What Makes a Nanobody Fit SdhE: Questions and Predicted Answers

The target is the FAD assembly factor SdhE from Alphaproteobacteria.
Target sequence: MAGHMNRELLLKEVKYRASYRGTLELDNVCRSLLPHLESLDDAELAAIAELLQQGENHLMSWLVEGGDVPEEWQLQVGLVRHFFKNRDKAVA
Starting nanobody, numbered sequentially along the chain: QVQLQESGGGLVQAGGSLRLSCAASGSITNGDIVGWYRQAPGKQREFVAISYLGSEILAGSVKGRFTISRDNAKNTVYLQMNSLEPEDTAVYYCNVDQGRGSYWGQGTQVTVSA

Computed backbone of the complex, before any changes:
């Protein structure tokens, strides 16, 4: 397996992938992560990075369109949607 | 619609502990996201702790000092706060996110004196 990312690089990757999506709807949902990233540990950030590498059609289905979420992604998808739902109430 | 009541706030000396409780008027399951947020004077409300699908996520500023837990049978969420610091002074809000709706309590004041 290739090496692991250090936290600085992991934060940069998640920030980039959350900020540059193919649709406005997905862009808005994923950007809701940004205020909270410094509060998450490395394992949580890595899991979110893996989610954000999934296909655009899958992310649209899971995060925007309310499609069925595979068990392996339910935690990360739920967290992203939770921060989006509460974006007007809270920042980290 | 879920109504939430926080309790357990108060005045405590630095280094002390408090346990906050949040009673929900409806059923809570592990599929619901429950959490605690706080708002210090002059600041925006910030994330403190979340419990979801058997996992707990704590903000870095409280990790190692605070613990979130829940008792689904009693429809209650807890925040155990240890090693309290003056910087933890804030109104603490309970949050329950149940798919279509996100519900908030009215808040409980926690004040940590030096």
């Amino acid at each position: 397996m290739a090496g692991h990312m250090n936290r600085e690089l992991l934060l940069k990757e998640v920030k980039y992938r959350a900020s540059y999506r193919g649709t406005l709807e997905l862009d808005n949902v994923c950007r809701s992560l940004l205020p909270h990233l410094e509060s998450l540990d490395d394992a949580e950030l890595a899991a979110i990075a893996e989610l954000l590498q999934q296909g655009e059609n899958h992310l649209m289905s899971w995060l925007v369109e309310g499609g069925d979420v595979p068990e392996e992604w339910q935690l990360q998808v739920g967290l992203v949607r939770h921060f989006f739902k509460n974006r007007d109430k809270a920042v980290a | 619609q879920v109504q939430l009541q926080e309790s357990g706030g108060g005045l405590v000396q630095a280094g002390g502990s408090l346990r906050l409780s949040c009673a929900a008027s409806g059923s809570i399951t592990n599929g619901d996201i429950v959490g605690w947020y706080r708002q210090a004077p002059g600041k925006q409300r910030e994330f403190v702790a979340i419990s979801y699908l058997g996992s707990e996520i704590l903000a870095g500023s409280v990790k190692g000092r605070f613990t979130i837990s829940r008792d689904n049978a009693k429809n209650t969420v807890y925040l155990q706060m240890n090693s309290l610091e003056p910087e933890d002074t804030a109104v603490y809000y309970c949050n329950v996110d149940q798919g279509r709706g996100s519900y908030w309590g009215q808040g409980t004041q926690v004040t940590v004196s030096a």
Every structure and every outcome below is computed, and no experiment has yet checked any of them.

1. What happens if L58->A + R100->S is made in the starting nanobody, the first parent? L58 sits in CDR2 and only grazes the target's S39. R100 sits in CDR3 and has a similarly slight contact with the target's K85.
Prediction: The mutant is predicted to bind better than the parent, and it becomes the new parent. A58 still just reaches target S39, while S100 has no lasting contact. Elsewhere, the binder's F47 now rests against target H36, L40 and F83. One possible reason is that removing the positive R100 eases repulsion with the positive K85, but the two substitutions were made together and their effects cannot be separated.

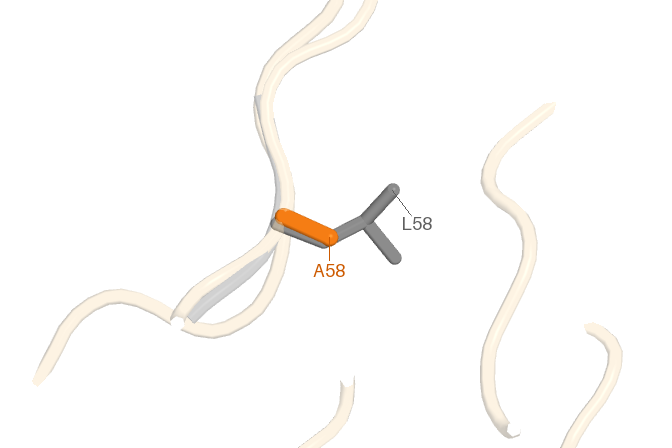
Close-up of L58->A, with the old side chain in gray and the new one in orange; no target residue, which would be blue, is close enough to be drawn. These views use one predicted model apiece and draw its polar contacts as dashes; only those that persist from model to model count as bonds in the text.

2. What does S55->G do to this new parent? S55 is a small polar residue in CDR2, and its side chain lies against the target's L75.
Prediction: This mutant, too, is predicted to bind better, and it replaces the parent. G55 has no side chain and keeps only a faint contact with target L75. Around it, the binder's Y52 gains contact with target Q74 and its F47 with target L79, although F47 gives up H36 and S39. The polar serine was perhaps of little use beside a greasy leucine, but the contacts do not settle the matter.

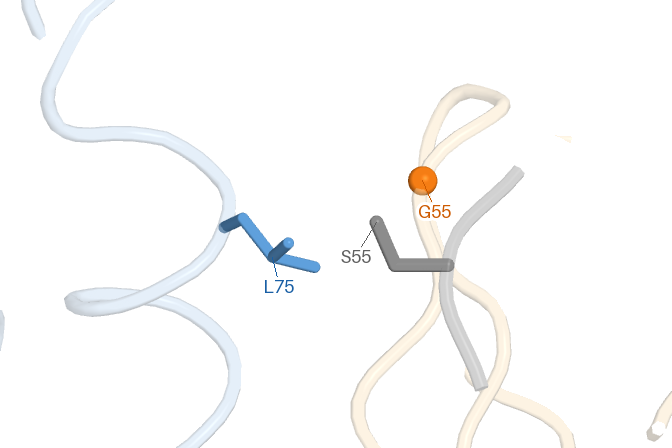
Close-up of S55->G beside target L75.

3. Can L53->I hold the same place? L53 is in CDR2, where it lies against the target's Q74. The two side chains are equally greasy and have the same number of atoms, but isoleucine branches closer to the backbone.
Prediction: The mutant is predicted to bind much worse, so the parent stays. The whole modelled pose shifts, and I53 meets target L75 instead of Q74. The binder's I33 loses target G78, and its Y37 trades contact with H82 for a hydrogen bond to N86. The likely cause is shape rather than greasiness, since only the branching has changed.

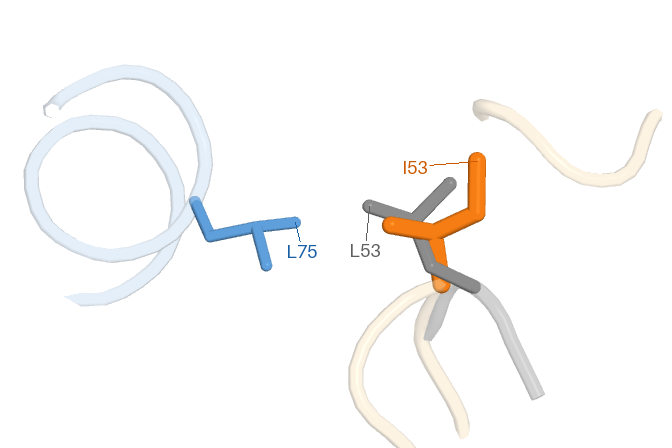
Close-up of L53->I near target L75, with the old binder laid onto the new pose.

4. Is there room for a side chain at G101->N? G101 is in CDR3, close to the target's K85 but hardly in contact with it.
Prediction: The mutant is predicted to bind worse, and the parent is kept. N101 touches K85 no more than the glycine did. Nearby, the binder's D97 loses its salt bridge with K85, and a backbone hydrogen bond to K85 passes from Q98 to G99. Asparagine is larger than glycine, so it may be disturbing the loop without earning a contact of its own.

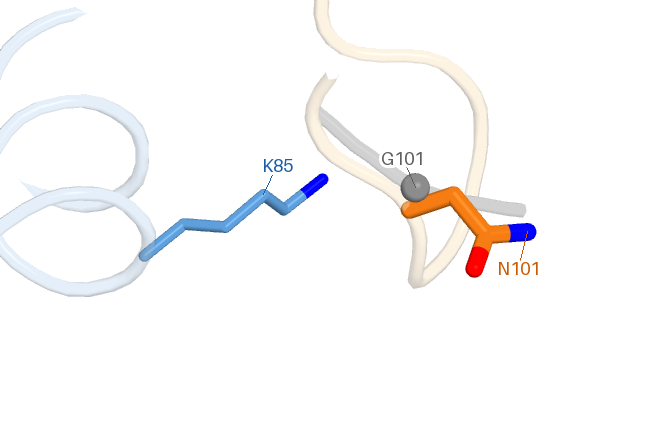
Close-up of G101->N beside target K85.

5. Would a positive charge help at Y52->K? Y52 is a CDR2 residue whose ring lies against the target's Q74, L75 and G78. The target also carries an acidic residue, E44, in this region.
Prediction: The mutant is predicted to bind worse than the parent, which is retained. K52 does form a salt bridge with target E44 and lies along L79, but the pose shifts and all three of the tyrosine's contacts are gone. A flexible charged chain probably cannot stand in for a broad aromatic ring on this surface, even with a new ionic partner.

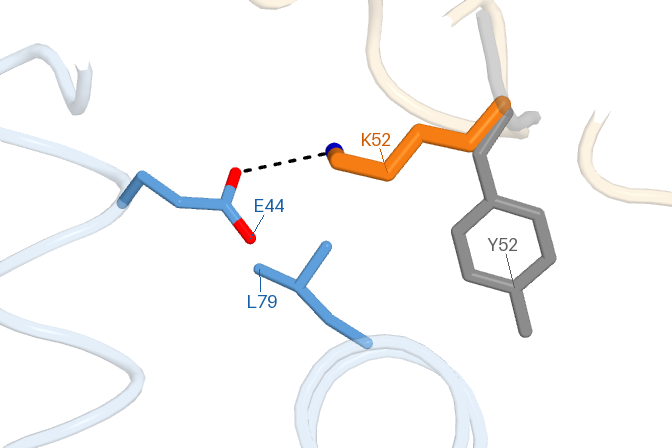
Close-up of Y52->K near target E44 and L79, with the old binder laid onto the new pose.

6. What follows from I57->R + D97->N? I57, in CDR2, is in contact with target E44, L75 and L79. D97, in CDR3, hydrogen-bonds to target H82 and N86, touches H82 and K85, and forms a salt bridge with K85.
Prediction: Binding is predicted to be much worse, and the parent does not change. R57 gains a salt bridge with E44 but loses L79. N97 keeps both hydrogen bonds but, being neutral, has no salt bridge with K85. One substitution puts charge in a greasy spot and the other removes charge beside a lysine; the result does not show which matters more.

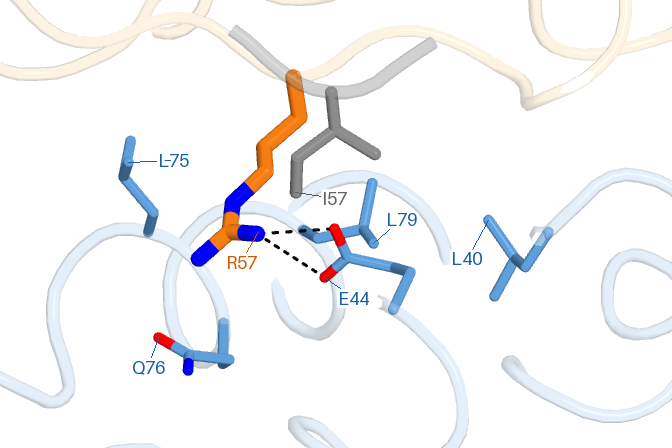
Close-up of I57->R among target L40, E44, L75, Q76 and L79.

7. Does a gentler change at the same CDR2 position, I57->V + S102->H, fare differently? I57 still touches target E44, L75 and L79. S102, in CDR3, hydrogen-bonds to target N86.
Prediction: Again the mutant is predicted to bind much worse, and the parent remains. V57 keeps E44 and L75 but no longer reaches L79, as might be expected of a shorter side chain. H102 turns to K85, bonding to its backbone, and the hydrogen bonds to N86 from the binder's D97 and W104 disappear. Either substitution could be responsible, or both.

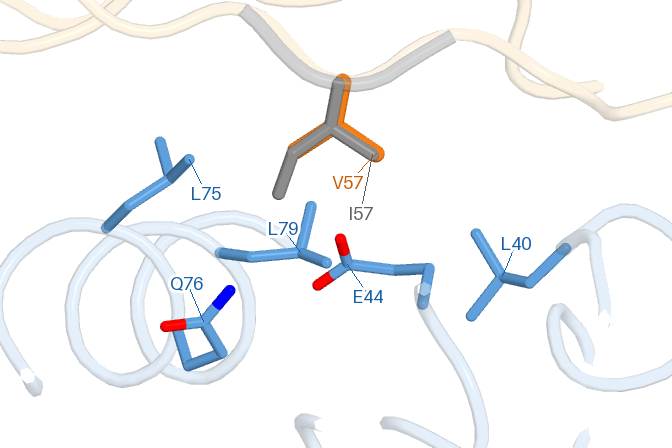
Close-up of I57->V among target L40, E44, L75, Q76 and L79.

8. How much does one hydroxyl group matter in Y52->F? The CDR2 tyrosine lies against target Q74, L75 and G78, and phenylalanine keeps its ring while losing the hydroxyl.
Prediction: The mutant is predicted to bind much worse, and the parent stands. F52 still covers L75 and G78 but lets go of Q74. The binder's Y37 also loses H82, and a new salt bridge between the binder's K63 and target E44 does not rescue the prediction. The inference is that the tyrosine's polar end is useful here as well as its ring.

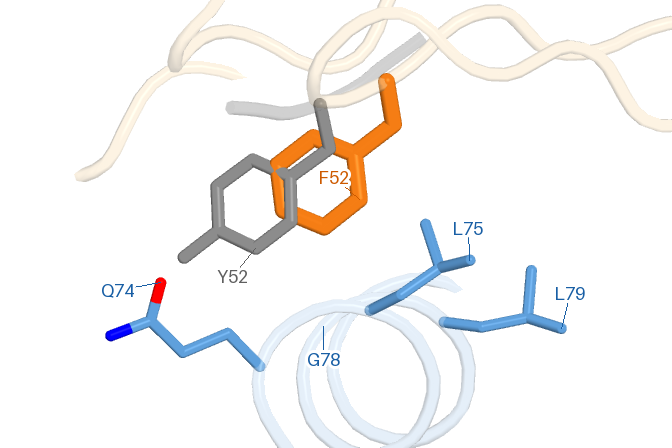
Close-up of Y52->F near target Q74, L75, G78 and L79.

9. Can a larger side chain add surface at A59->Y? A59 closes CDR2 and sits snugly against the target's S39.
Prediction: This mutant is predicted to bind worse, leaving the parent in place. Y59 makes only glancing contact with S39 and L40, while the binder's Y37 loses H82 and its Y52 loses Q74. The tyrosine is probably too bulky for a place that alanine fills neatly.

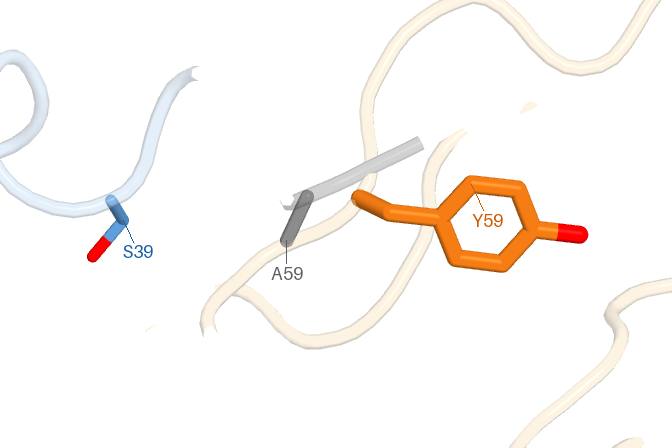
Close-up of A59->Y beside target S39.

10. What if the CDR2 strand is altered twice, with I50->P + Y52->F? I50 rests on target L79, and Y52 covers target Q74, L75 and G78.
Prediction: The mutant is predicted to bind much worse, and the parent is kept. The model cannot place this nanobody on the target with any certainty, so there are no new contacts to interpret. Proline restricts the backbone and may distort CDR2, but Y52->F already has a poor prediction by itself, so the share due to I50->P is unknown.

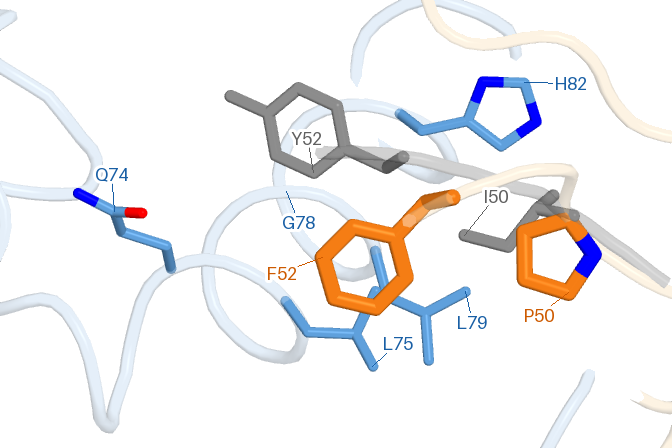
Close-up of Y52->F and I50->P near target Q74, L75, G78, L79 and H82, with the mutant laid onto the earlier design's pose.

11. Is a smaller branched residue acceptable in L53->V + G99->T? L53, in CDR2, touches target Q74, and G99, in CDR3, just brushes target K85.
Prediction: The mutant is predicted to bind much worse, and the parent is unchanged. The pose shifts, V53 moves to L75, and T99 has no stable contact. The binder's I33 loses G78 and its Y37 loses H82. Valine, like isoleucine, branches near the backbone, and the same move from Q74 to L75 occurs with L53->I, so position 53 is a reasonable suspect, though not an isolated one.

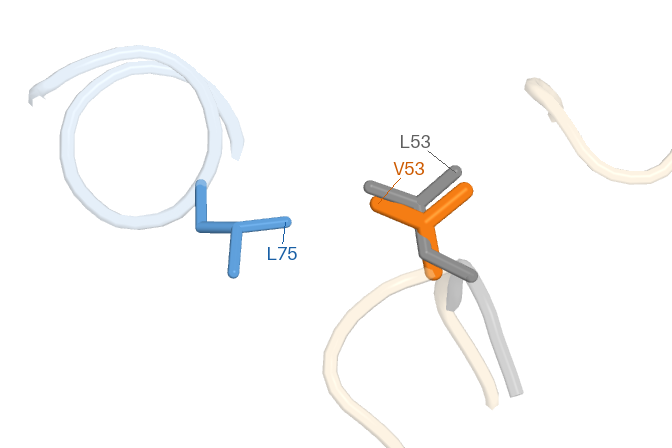
Close-up of L53->V near target L75, with the old binder laid onto the new pose.

12. Would an acid near the target's lysine help, as in E56->T + G101->D? E56, in CDR2, has a marginal contact with target L75. G101, in CDR3, has one with target K85.
Prediction: The mutant is predicted to bind worse, so the parent holds. T56 and D101 touch their neighbors as lightly as before, and D101 forms no salt bridge with K85, while the binder's D97 loses the one it had. A side chain at 101 may again be a burden, as with asparagine, but E56->T was changed at the same time.

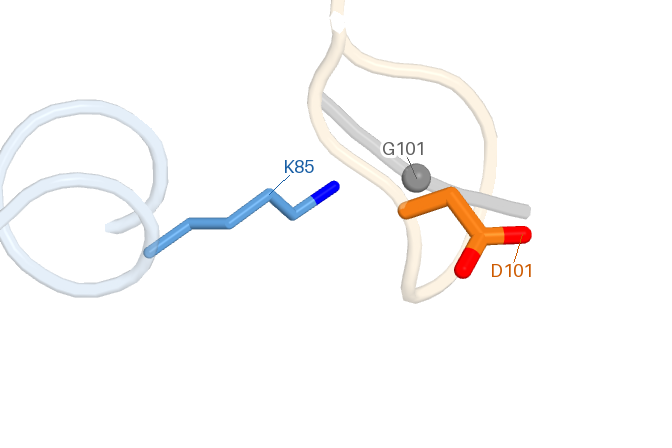
Close-up of G101->D beside target K85.

13. Can one large ring replace two polar groups in N95->G + D97->W? Both residues are in CDR3. N95 lightly touches target H82 and N86, while D97 bonds to both of these and forms a salt bridge with K85.
Prediction: Much worse binding is predicted, and the parent remains. The pose shifts, G95 touches nothing for long, and W97 lies on H82 and N86 with a hydrogen bond to N86. The binder's F47 loses L40 and L79. Tryptophan has no charge to offer K85, but the loss of N95 may contribute too.

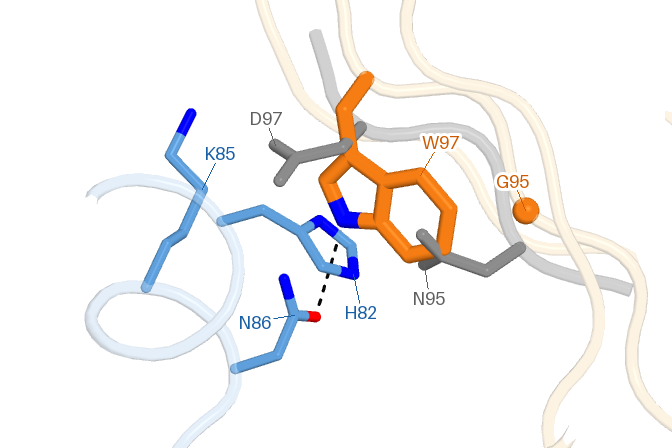
Close-up of D97->W and N95->G near target H82, K85 and N86.

14. What does D97->W do when it is the only change? In the parent, D97 hydrogen-bonds to target H82 and N86 and pairs with the charge of K85.
Prediction: The mutant is still predicted to bind much worse, and the parent is retained. W97 spreads over target R81, H82 and K85, but the aspartate's hydrogen bonds and salt bridge are gone. Here the effect belongs to position 97 alone: a bulky, uncharged ring seems a poor substitute for a small acid.

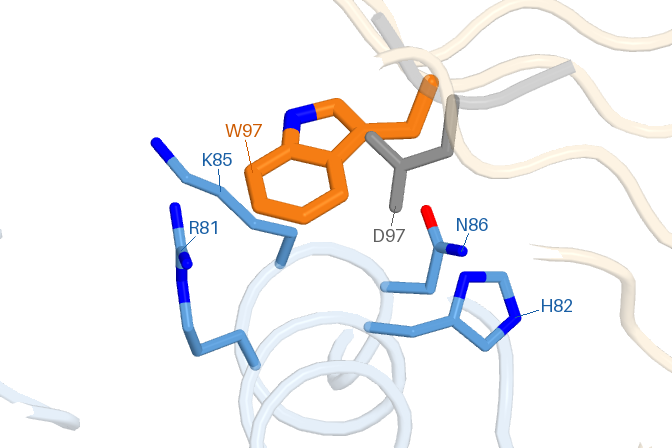
Close-up of D97->W near target R81, H82, K85 and N86.

15. Does swapping polarity work in I33->N + S102->L? I33, the CDR1 contact, lies on target G78 and H82. S102, in CDR3, hydrogen-bonds to target N86.
Prediction: The mutant is predicted to bind much worse, and the parent stays. N33 bonds to the backbone of G78 and still touches H82. L102 leans on N86 but cannot hydrogen-bond to it through its greasy side chain, and the binder's D97 loses its bonds to H82 and N86. The blame cannot be divided between the two positions.

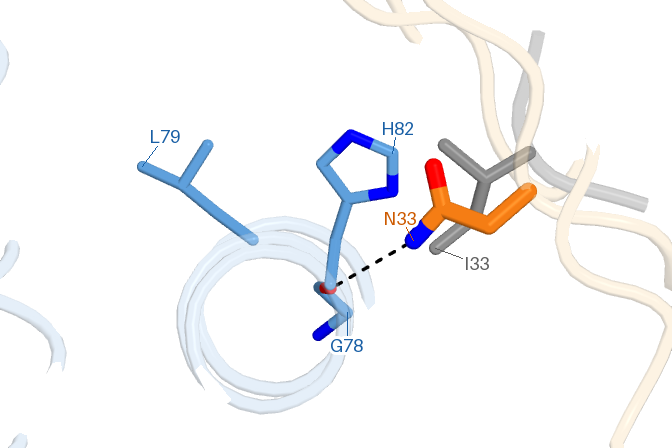
Close-up of I33->N near target G78, L79 and H82.

16. Is CDR3 as strict at G99->I? G99 makes only slight contact with the target's K85.
Prediction: The mutant is predicted to bind about as well as the parent, which is therefore kept. I99 also makes only slight contact with K85. The binder's I50 gains H82, while its D97 loses the salt bridge with K85. The gain and the loss may offset each other, though the contacts cannot prove it.

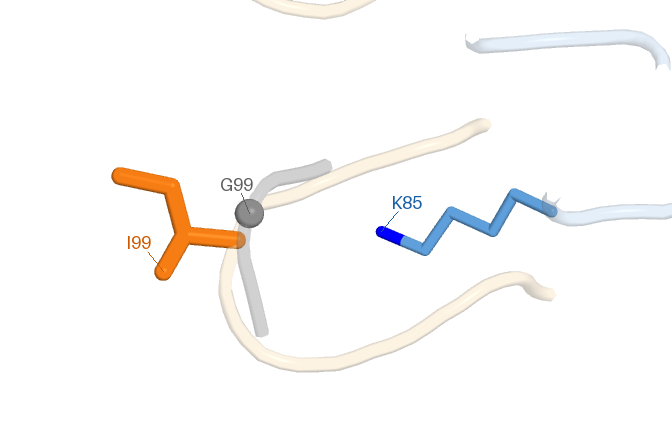
Close-up of G99->I beside target K85.

17. What comes of two small polar replacements, E56->T + N95->S? E56, in CDR2, grazes target L75, and N95, in CDR3, grazes target H82 and N86.
Prediction: The mutant is predicted to bind better and becomes the parent. T56 still grazes L75, and S95 keeps only H82. The binder's Q39 gains a hydrogen bond to the backbone of A92, and its I50 gains H82, while D97 gives up its salt bridge with K85. The contacts do not show which substitution helps.

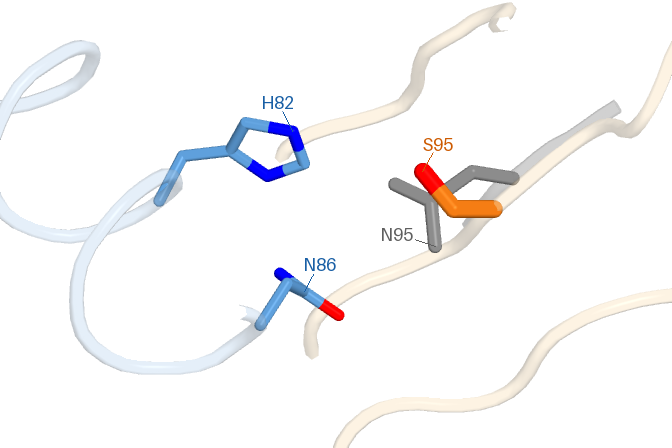
Close-up of N95->S near target H82 and N86.

Which design is the overall best? It is this last parent, which carries L58->A, R100->S, S55->G, E56->T and N95->S and is predicted to bind much better than the starting nanobody.
Final sequence: QVQLQESGGGLVQAGGSLRLSCAASGSITNGDIVGWYRQAPGKQREFVAISYLGGTIAAGSVKGRFTISRDNAKNTVYLQMNSLEPEDTAVYYCSVDQGSGSYWGQGTQVTVSA

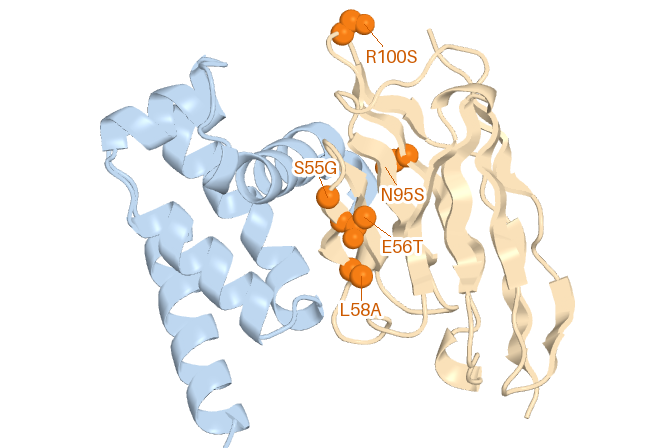
The whole final complex, with the target in pale blue, the binder in pale orange and the side chains that differ from the start as orange spheres.

What does this target want from a binder? The predictions favor a CDR2 that lays a well-shaped, mostly greasy surface on target Q74, L75, G78 and L79. Position 52 wants tyrosine, ring and hydroxyl together, since both phenylalanine and lysine do worse alone. Position 53 wants leucine: isoleucine fails alone, and valine fails in a pair. Isoleucine looks best at 57, though both of its replacements came with a second change. Position 59 favors a small residue, and glycine suits 55.

In CDR3, the predictions favor a small acid at 97, facing target H82, K85 and N86. Its salt bridge with K85 is not essential in the models, because the final design lacks it. Serine at 102 and isoleucine at 33 are sensible to keep, but neither was tested alone. Glycine is preferred at 101, while 99 tolerates isoleucine.

What is best avoided? Bulk at 59 or 97, branching near the backbone at 53, and trading greasy CDR2 contacts for a salt bridge with target E44, which accompanied poorer predictions at 52 and, in a pair, at 57. Framework residues Y37, F47, K63 and W104 also touch the target, but none was varied, so their importance remains open.